A tryptophan marks one edge of a helical binding site that also presents phenylalanines and a scattering of charged side chains. The site belongs to the target, a MarR family transcriptional regulator from Solirubrobacterales, possibly represented here by a single domain. The binder is a 68-residue minibinder. All structures and outcomes below come from computational models and have not been checked by experiment.

Target sequence: MNAKVASAEQLTEALAAVWAHLNRRSSTDLFRVVDELGMSFTQVKMLFLLEDGREHSLSELAGHLSLSLPAASRAVDGLIQRAFVTRRESAEDRRSRLIALSDHGREVVERMVRARHQTLDMFVADITPGERDSLLAALLPIVERITRQ

Starting binder sequence: SSARDSDEFFYVQLLDFLQPEVVEKTGMSEDEVFDLMFEHEDEIADLFWSGEDDDEILDIFMELIEEE

Computed backbone of the complex, before any changes:
């Protein structure tokens, strides 16, 4: 076999193996964080929706989560009680409530997202400098192409 | 980066689907189901990241916990 030519099948298998390895470790931190903080998975989804740092109306959050307004309101109330989100009245529409992450809520989201980055950092630390250089050289033009938007 | 555009968000969507379905099928409390999901977190994660759909993951998880 010519070492300079890899089949698409071989690359797919190699990527799948790396992918499985990386993902085996990432889920443990999610469950642990959720368990520690006593949140529901619905509330975690709401925190992720708020991660963009913008204010969102209750009806927008309810729509994104496929919740009734009362259910969304109860989820928000629980997050406010835990100090993960803030709520304020909209100056533009006095019937609207605007929901945003607090500083504490941002820390929680970052902790849940950081678990995956820690897994990637560990993987990169465990491969050789030569392997890093080769992977980076191959990946950069691909990443540039797929993130051009 | 936005967490709602990430694989973590979609994984949490699976978990938010799975827990109430298992509660309905078993009659266990939400907390009991959470503990079982946590106990089997590696299996759930392996299935999700392998591309199994939500309903298949539910079926497999139900079989896992019925052996206990």
């Amino acid at each position: 076999m010519n070492a300079k030519v890899a089949s698409a099948e071989q690359l797919t298998e190699a990527l799948a193996a790396v992918w499985a390895h990386l993902n085996r470790r990432s889920s443990t931190d999610l469950f642990r964080v959720v368990d520690e903080l006593g949140m529901s998975f619905t509330q975690v989804k709401m925190l992720f929706l708020l991660e963009d740092g913008r204010e969102h109306s209750l009806s927008e959050l309810a729509g994104h989560l496929s919740l009734s307004l009362p259910a969304a309101s109860r989820a928000v109330d629980g997050l406010i009680q835990r100090a993960f989100v803030t709520r304020r009245e909209s100056a533009e529409d006095r019937r609207s409530r605007l929901i945003a992450l607090s500083d504490h809520g941002r820390e929680v989201v970052e902790r849940m997202v950081r678990a995956r980055h820690q897994t990637l950092d560990m993987f990169v630390a465990d491969i050789t400098p030569g392997e890093r250089d080769s992977l980076l050289a191959a990946l950069l033009p691909i990443v540039e192409r797929i993130t051009r938007q | 980066s936005s967490a709602r555009d990430s694989d973590e968000f979609f994984y949490v969507q699976l978990l938010d689907f799975l827990q109430p379905e298992v509660v309905e099928k078993t009659g266990m409390s939400e907390d009991e189901v959470f503990d079982l999901m946590f106990e089997h977190e590696d299996e759930i994660a392996d299935l999700f990241w392998s591309g199994e759909d939500d309903d298949e993951i539910l079926d497999i998880f139900m079989e896992l916990i019925e052996e206990e």

The binder meets the target through its N-terminal loop and its first two helices. Each design is made from, and compared with, the best sequence so far, called the parent. Substitutions always refer to the binder.

## Design 1: A3Y

A3Y brings a large loss in predicted affinity. In the parent, Ala3 of the N-terminal loop rests against target Phe48 and Glu51, and its backbone forms a hydrogen bond with Glu51. The variant yields no reliable model of the complex. A tyrosine ring may be too bulky for such a close approach.

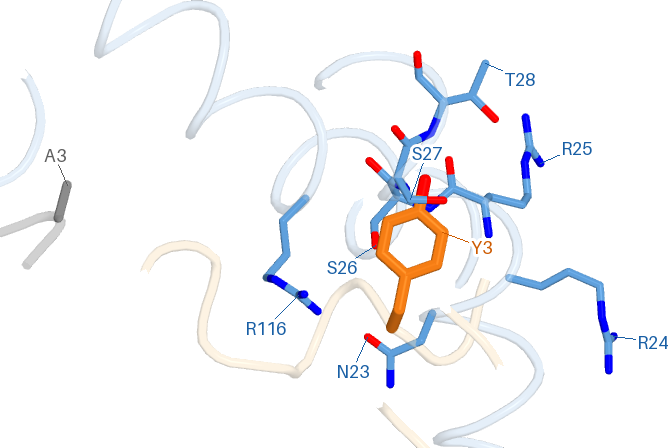
A3Y overlaid on the parent's pose, with target Asn23 to Thr28 and Arg116; the old side chain is gray, the new one orange and the target's residues blue. These views use one predicted model apiece and draw its polar contacts as dashes; only those that persist from model to model count as bonds in the text.

## Design 2: V12I and L15M

With V12I and L15M, the predicted interaction is severely undermined. Both positions lie on helix 1, where Val12 nestles among target Leu30, Phe41, Val44 and Lys45, and Leu15 touches Phe31 and Phe41. The variant cannot be placed with confidence. Both replacements are hydrophobic, which suggests that shape matters here, although their effects cannot be separated.

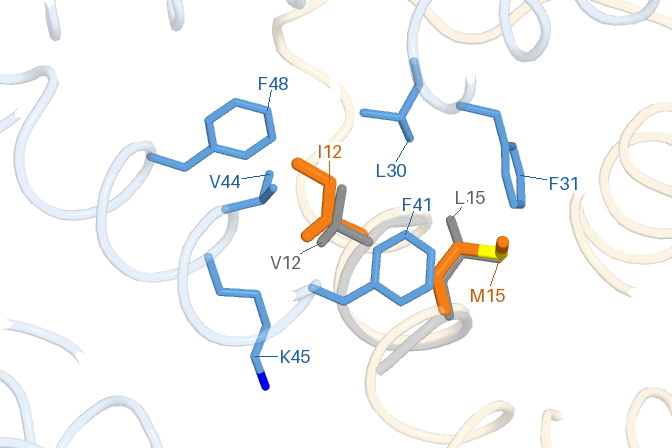
V12I and L15M overlaid on the parent's pose, with target Leu30, Phe31, Phe41, Val44 and Lys45.

## Design 3: D16W and D46Q

Bearing D16W and D46Q, the binder is expected to bind far less strongly. Asp16 on helix 1 lies against target Phe41, hydrogen-bonds to Thr42 and forms a salt bridge with Lys45, whereas Asp46 on helix 2 only grazes Arg24. No dependable binding mode emerges. Replacing the well-connected carboxylate with a large indole is the likelier cause, but the design does not isolate it.

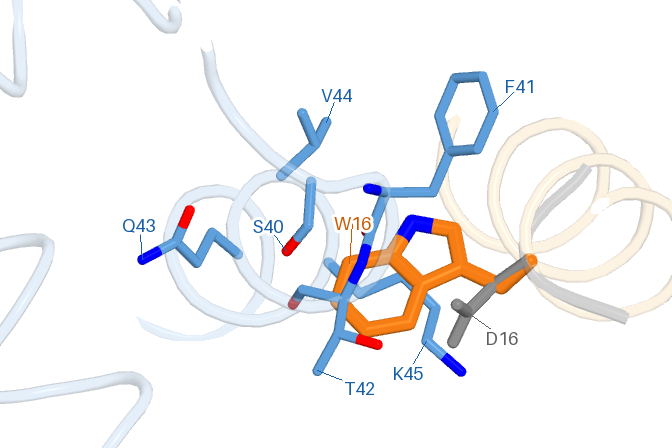
D16W overlaid on the parent's pose, with target Phe41, Thr42 and Lys45.

## Design 4: W49S

Given W49S, modelled binding drops sharply. Trp49 on binder helix 2 lies against target Trp19 and Asn23, and with serine the position of the binder becomes uncertain. A small hydroxyl side chain cannot supply the broad surface of an indole, so this edge of the interface probably loses an anchor.

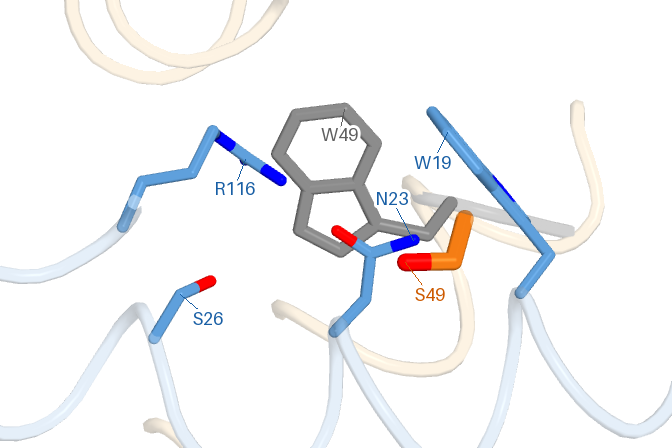
W49S overlaid on the parent's pose, with target Trp19 and Asn23.

## Design 5: L15Y

The L15Y variant shows a large loss in predicted affinity. Leu15 contacts target Phe31 and Phe41, and the tyrosine version gives no trustworthy complex. Although aromatic rings often pair well, the space beside these two may not accommodate another ring and its hydroxyl.

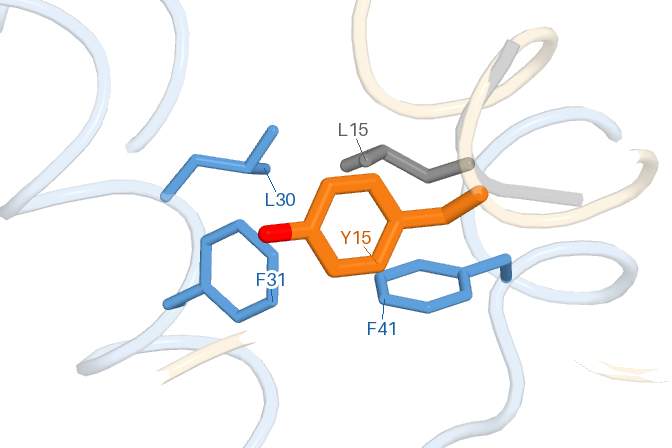
L15Y overlaid on the parent's pose, with target Leu30, Phe31 and Phe41.

## Design 6: Q13E

Q13E is predicted to improve binding. On helix 1, both glutamine and glutamate lie against target Lys45. A negative charge beside the lysine is plausibly favorable, though no salt bridge appears.

The other shifts do not explain the gain. Binder Glu8 loses its packing against Phe48 and Arg116, Asp16 loses its packing against Thr42, and binder Asp35 comes near the like-charged Asp35 of the target. Q13E is carried forward.

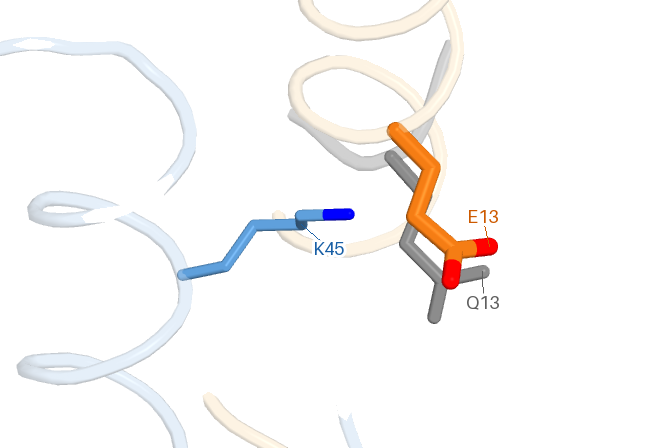
Q13E, with target Lys45.

## Design 7: R4E and E41N

The expected result of R4E and E41N is a gain in affinity. In the parent's loop, Arg4 touches target Leu49 and forms a salt bridge with Asp52, but it also sits near the positive Arg54. Glu4 keeps the Leu49 contact, gives up both the bridge and the repulsion, and hydrogen-bonds to His64.

On helix 2, the parent's Glu41 simply rests on target Phe31. Asn41 keeps that contact and adds hydrogen bonds to Ser27 and Thr28, including the Thr28 backbone. Its short amide, which can both donate and accept, seems well suited to this polar patch. Binder Asp16 also regains its packing against Thr42. Neither substitution can be credited alone, and both pass into the new parent.

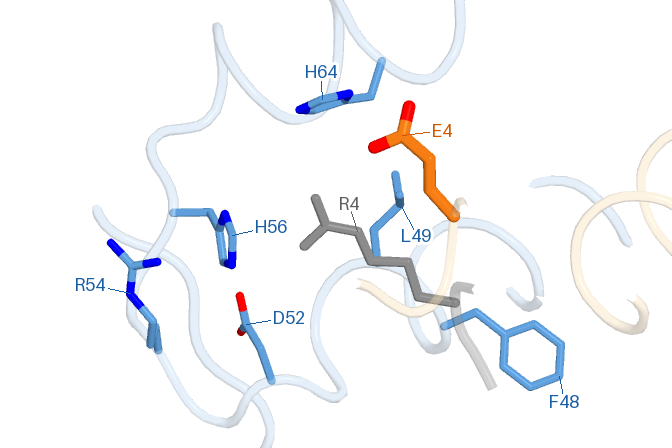
R4E, with target Leu49, Asp52, Arg54 and His64.

## Design 8: L15M

L15M on its own greatly weakens the computed interaction. Methionine still touches target Phe31 and Phe41, as leucine does. Elsewhere, binder Tyr11 gains contact with Phe31 and Asp42 hydrogen-bonds to Thr28, while Ala3, Glu8 and Asp16 lose their packing against Glu51, Val113 and Thr42, respectively. These mixed changes do not account for so large a loss. The flexible, unbranched chain may fit less snugly than leucine.

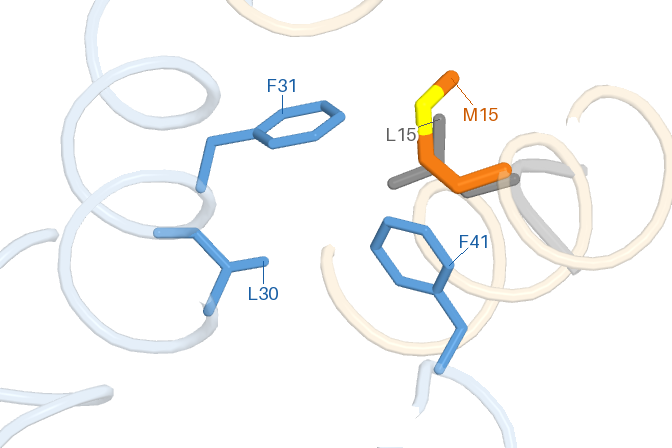
L15M, with target Leu30, Phe31 and Phe41.

## Design 9: L15I and D46S

Carrying L15I and D46S, the binder is predicted to hold the target much more weakly, and no convincing complex is obtained. Isoleucine branches closer to the backbone than leucine and may meet target Phe31 and Phe41 poorly. Serine cannot keep the salt bridge that Asp46 makes with target Arg24 in this parent. Either change could be responsible.

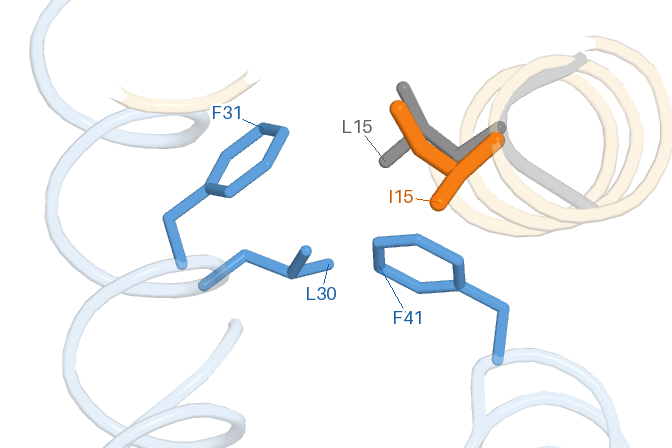
L15I overlaid on the parent's pose, with target Leu30, Phe31 and Phe41.

## Design 10: N41Q and D46E

Predicted binding falls steeply with N41Q and D46E. Each lengthens a helix 2 side chain by one methylene. Glu46 preserves the salt bridge with target Arg24. Gln41 lies against Thr28 and Phe31 but loses the hydrogen bonds that asparagine makes to Ser27 and Thr28. The contacts point to an amide that overshoots its partners, although an effect of D46E cannot be excluded.

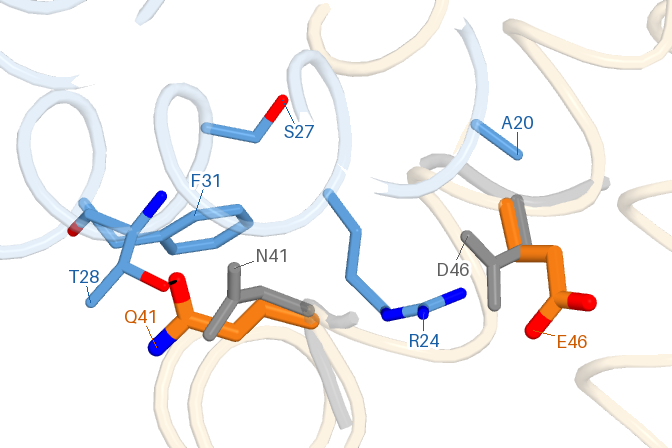
N41Q and D46E, with target Arg24, Ser27, Thr28 and Phe31.

## Design 11: L15F

For the L15F variant, the prediction is a large affinity loss. The leucine contacts with target Phe31 and Phe41 give way to an unresolved binding mode. Phenylalanine lacks the hydroxyl of tyrosine yet also fares badly, so the size or flatness of the ring is probably obstacle enough.

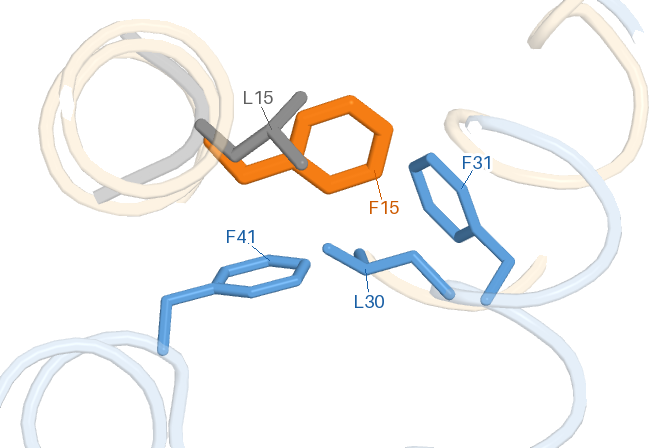
L15F overlaid on the parent's pose, with target Leu30, Phe31 and Phe41.

## Design 12: E8V and F34G

Together, E8V and F34G are predicted to impair binding severely. Glu8 on helix 1 touches target Phe48 and Val113 and forms a salt bridge with Arg116, whereas Val8 contacts Leu30 and Phe48. Phe34 on helix 2 spreads across target Phe31, Val34, Asp35 and Phe41, whereas glycine hardly reaches Phe31. Removing the ring strips away considerable hydrophobic contact, and glycine may also loosen the helix. F34G is thus the more plausible cause, though it is not tested alone.

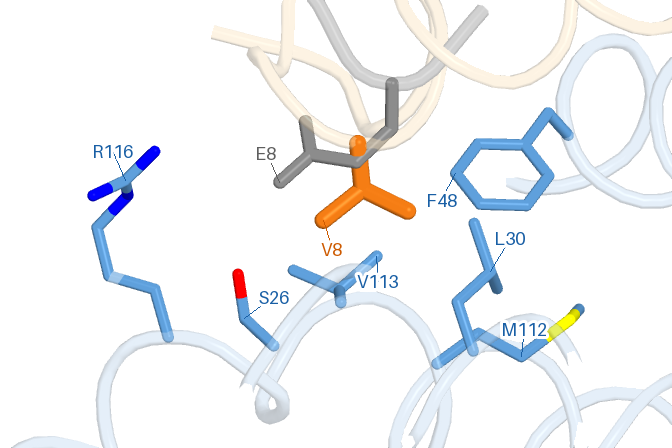
E8V, with target Leu30, Phe48, Val113 and Arg116.

## Design 13: L15Y

L15Y, now made in the parent containing Q13E, R4E and E41N, again costs a great deal of predicted affinity. Leucine still sits against target Phe31 and Phe41 in this parent, and tyrosine again leaves the complex poorly defined. The gains made elsewhere apparently do not offset a mismatch here.

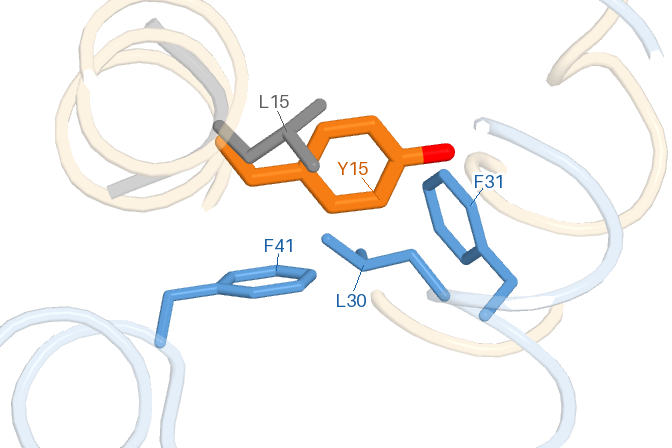
L15Y overlaid on the parent's pose, with target Leu30, Phe31 and Phe41.

## Design 14: Q19R

Owing to Q19R, the modelled interaction is badly undermined. Both glutamine and arginine at this helix 1 position lie against target Phe41, and the only other change is that binder Asp16 no longer packs against Thr42. That packing is also lost in the favorable Q13E design, so the contacts leave the result unexplained. The added positive charge may be unwelcome on a face that includes target Lys45.

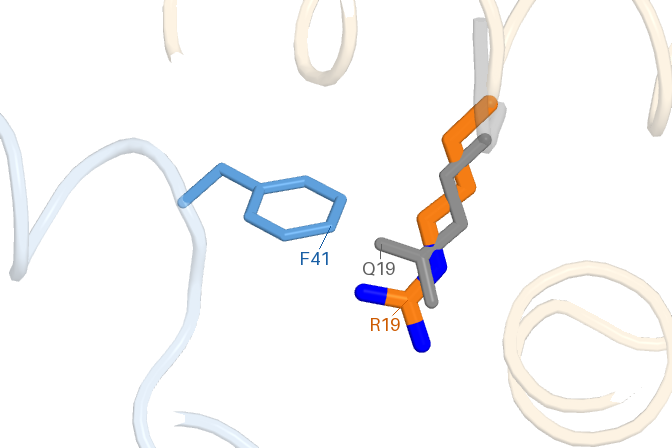
Q19R, with target Phe41.

## Design 15: D16V

With D16V, the binder is expected to bind the target far less strongly, and its placement becomes unreliable. Valine can reproduce neither the hydrogen bond from Asp16 to target Thr42 nor the salt bridge to Lys45. Together with the earlier design containing D16W, this suggests that the position needs polar partnering that hydrophobic side chains cannot offer.

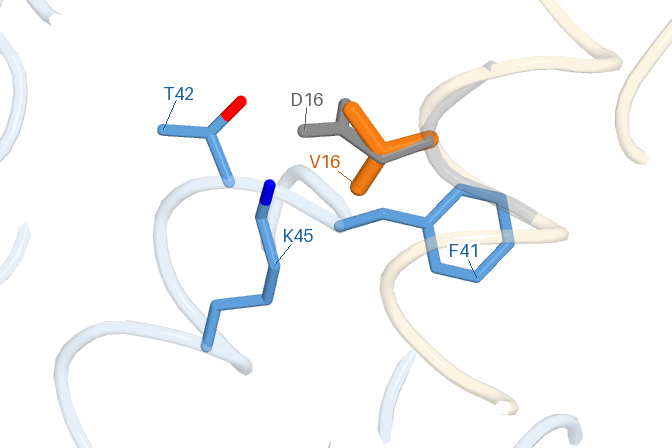
D16V overlaid on the parent's pose, with target Phe41, Thr42 and Lys45.

## Design 16: N41Y

Computed binding drops markedly with N41Y, and the model settles on no credible arrangement. Asn41 hydrogen-bonds to target Ser27 and Thr28 while touching Phe31. Tyrosine carries its polar group much farther from the backbone and probably cannot make those bonds, consistent with their loss when glutamine occupies this position.

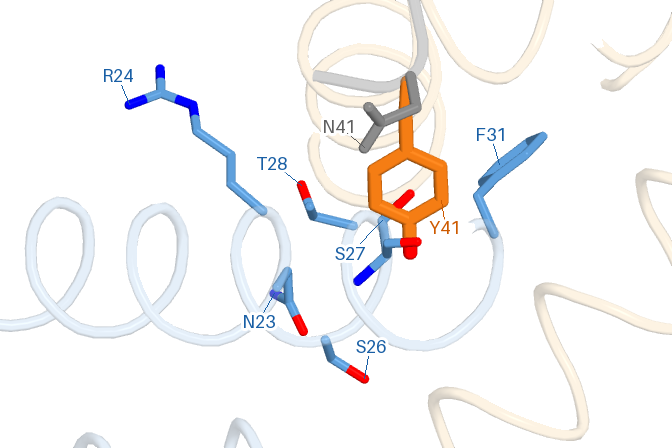
N41Y overlaid on the parent's pose, with target Ser27, Thr28 and Phe31.

## Design 17: L15E

The L15E variant suffers a large loss of predicted affinity and has no well-supported bound structure. Placing a carboxylate where leucine meets target Phe31 and Phe41 would remove hydrophobic contact and probably shield a charge from water without giving it a partner.

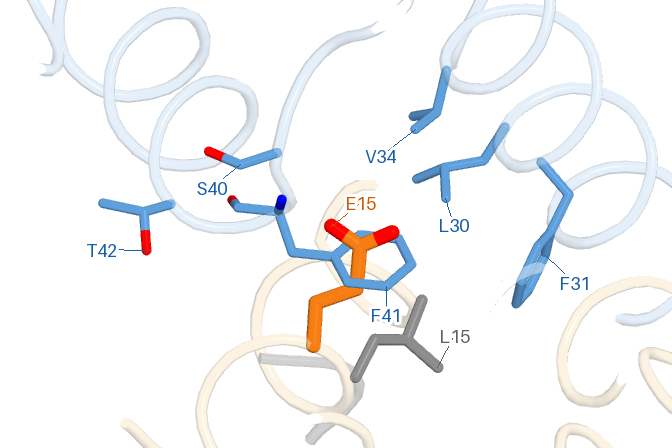
L15E overlaid on the parent's pose, with target Leu30, Phe31, Val34 and Phe41.

## Design 18: L15G and F34W

L15G with F34W is expected to impair binding greatly. Binder Leu15 and Phe34 both contact target Phe31 and Phe41, approaching from different helices. The variant cannot be positioned reliably. Glycine would leave a gap that the larger tryptophan apparently does not make up for, but the separate effects are unknown.

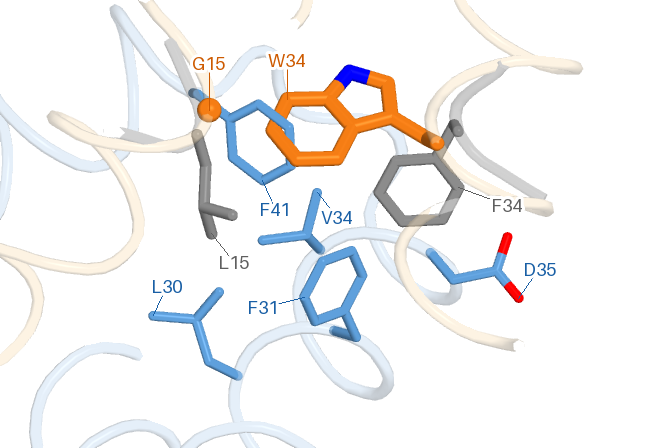
L15G and F34W overlaid on the parent's pose, with target Phe31, Val34, Asp35 and Phe41.

## Design 19: E8L

E8L brings a gain in predicted affinity. Leu8 keeps the contact with target Phe48 but gives up the Val113 contact and the Arg116 salt bridge made by glutamate. Binder Ala3 also stops packing against Glu51.

The lost contacts do not explain an improvement. Leucine may be a better neighbor for the Phe48 ring than a carboxylate is, and it favors helix formation. In this model Arg116 also has a partner in binder Asp7. E8L is retained.

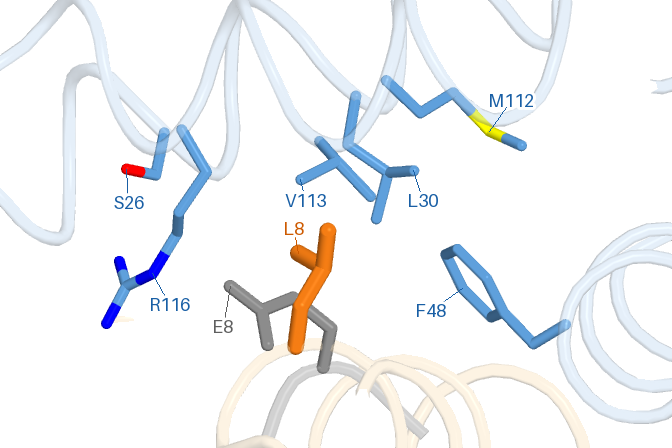
E8L, with target Phe48, Val113 and Arg116.

## The best design and what the target favors

The best design overall combines R4E, E8L, Q13E and E41N. It is predicted to bind far better than the starting sequence, and its interface is modelled with confidence.

Final binder sequence: SSAEDSDLFFYVELLDFLQPEVVEKTGMSEDEVFDLMFEHNDEIADLFWSGEDDDEILDIFMELIEEE

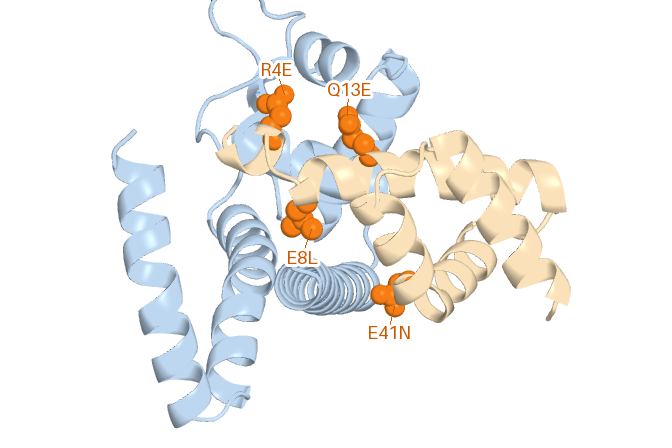
The final complex, with the target in pale blue, the binder in pale orange and the side chains that differ from the start as orange spheres.

The predictions favor a closely fitted hydrophobic center around target Phe31 and Phe41, supplied by binder Val12, Leu15, Phe34, Met37 and Phe38. The evidence is strongest for leucine at position 15, where methionine, phenylalanine, tyrosine and glutamate each fare much worse on their own. Val12 and Phe34 are changed only alongside other residues, and Met37 and Phe38 are supported by their contacts alone. At the edges, the models favor the large ring of binder Trp49 against target Trp19 and Asn23, and a small Ala3 and a hydrophobic Leu8 against target Phe48.

Among polar positions, the predictions favor binder Asp16 for target Thr42 and Lys45, with Glu13 beside the same lysine, and the short amide of Asn41 for target Ser27 and Thr28. Glu4 is favored only as tested with Asn41, and its hydrogen bond to target His64 is absent from the final model. Binder Asp7 and Asp46 pair with target Arg116 and Arg24, though their individual worth is untested.

The models disfavor reshaping or charging position 15, a bulky ring at position 3, hydrophobic replacements for Asp16, longer side chains at position 41, arginine at position 19, and trimming away the rings of Phe34 or Trp49.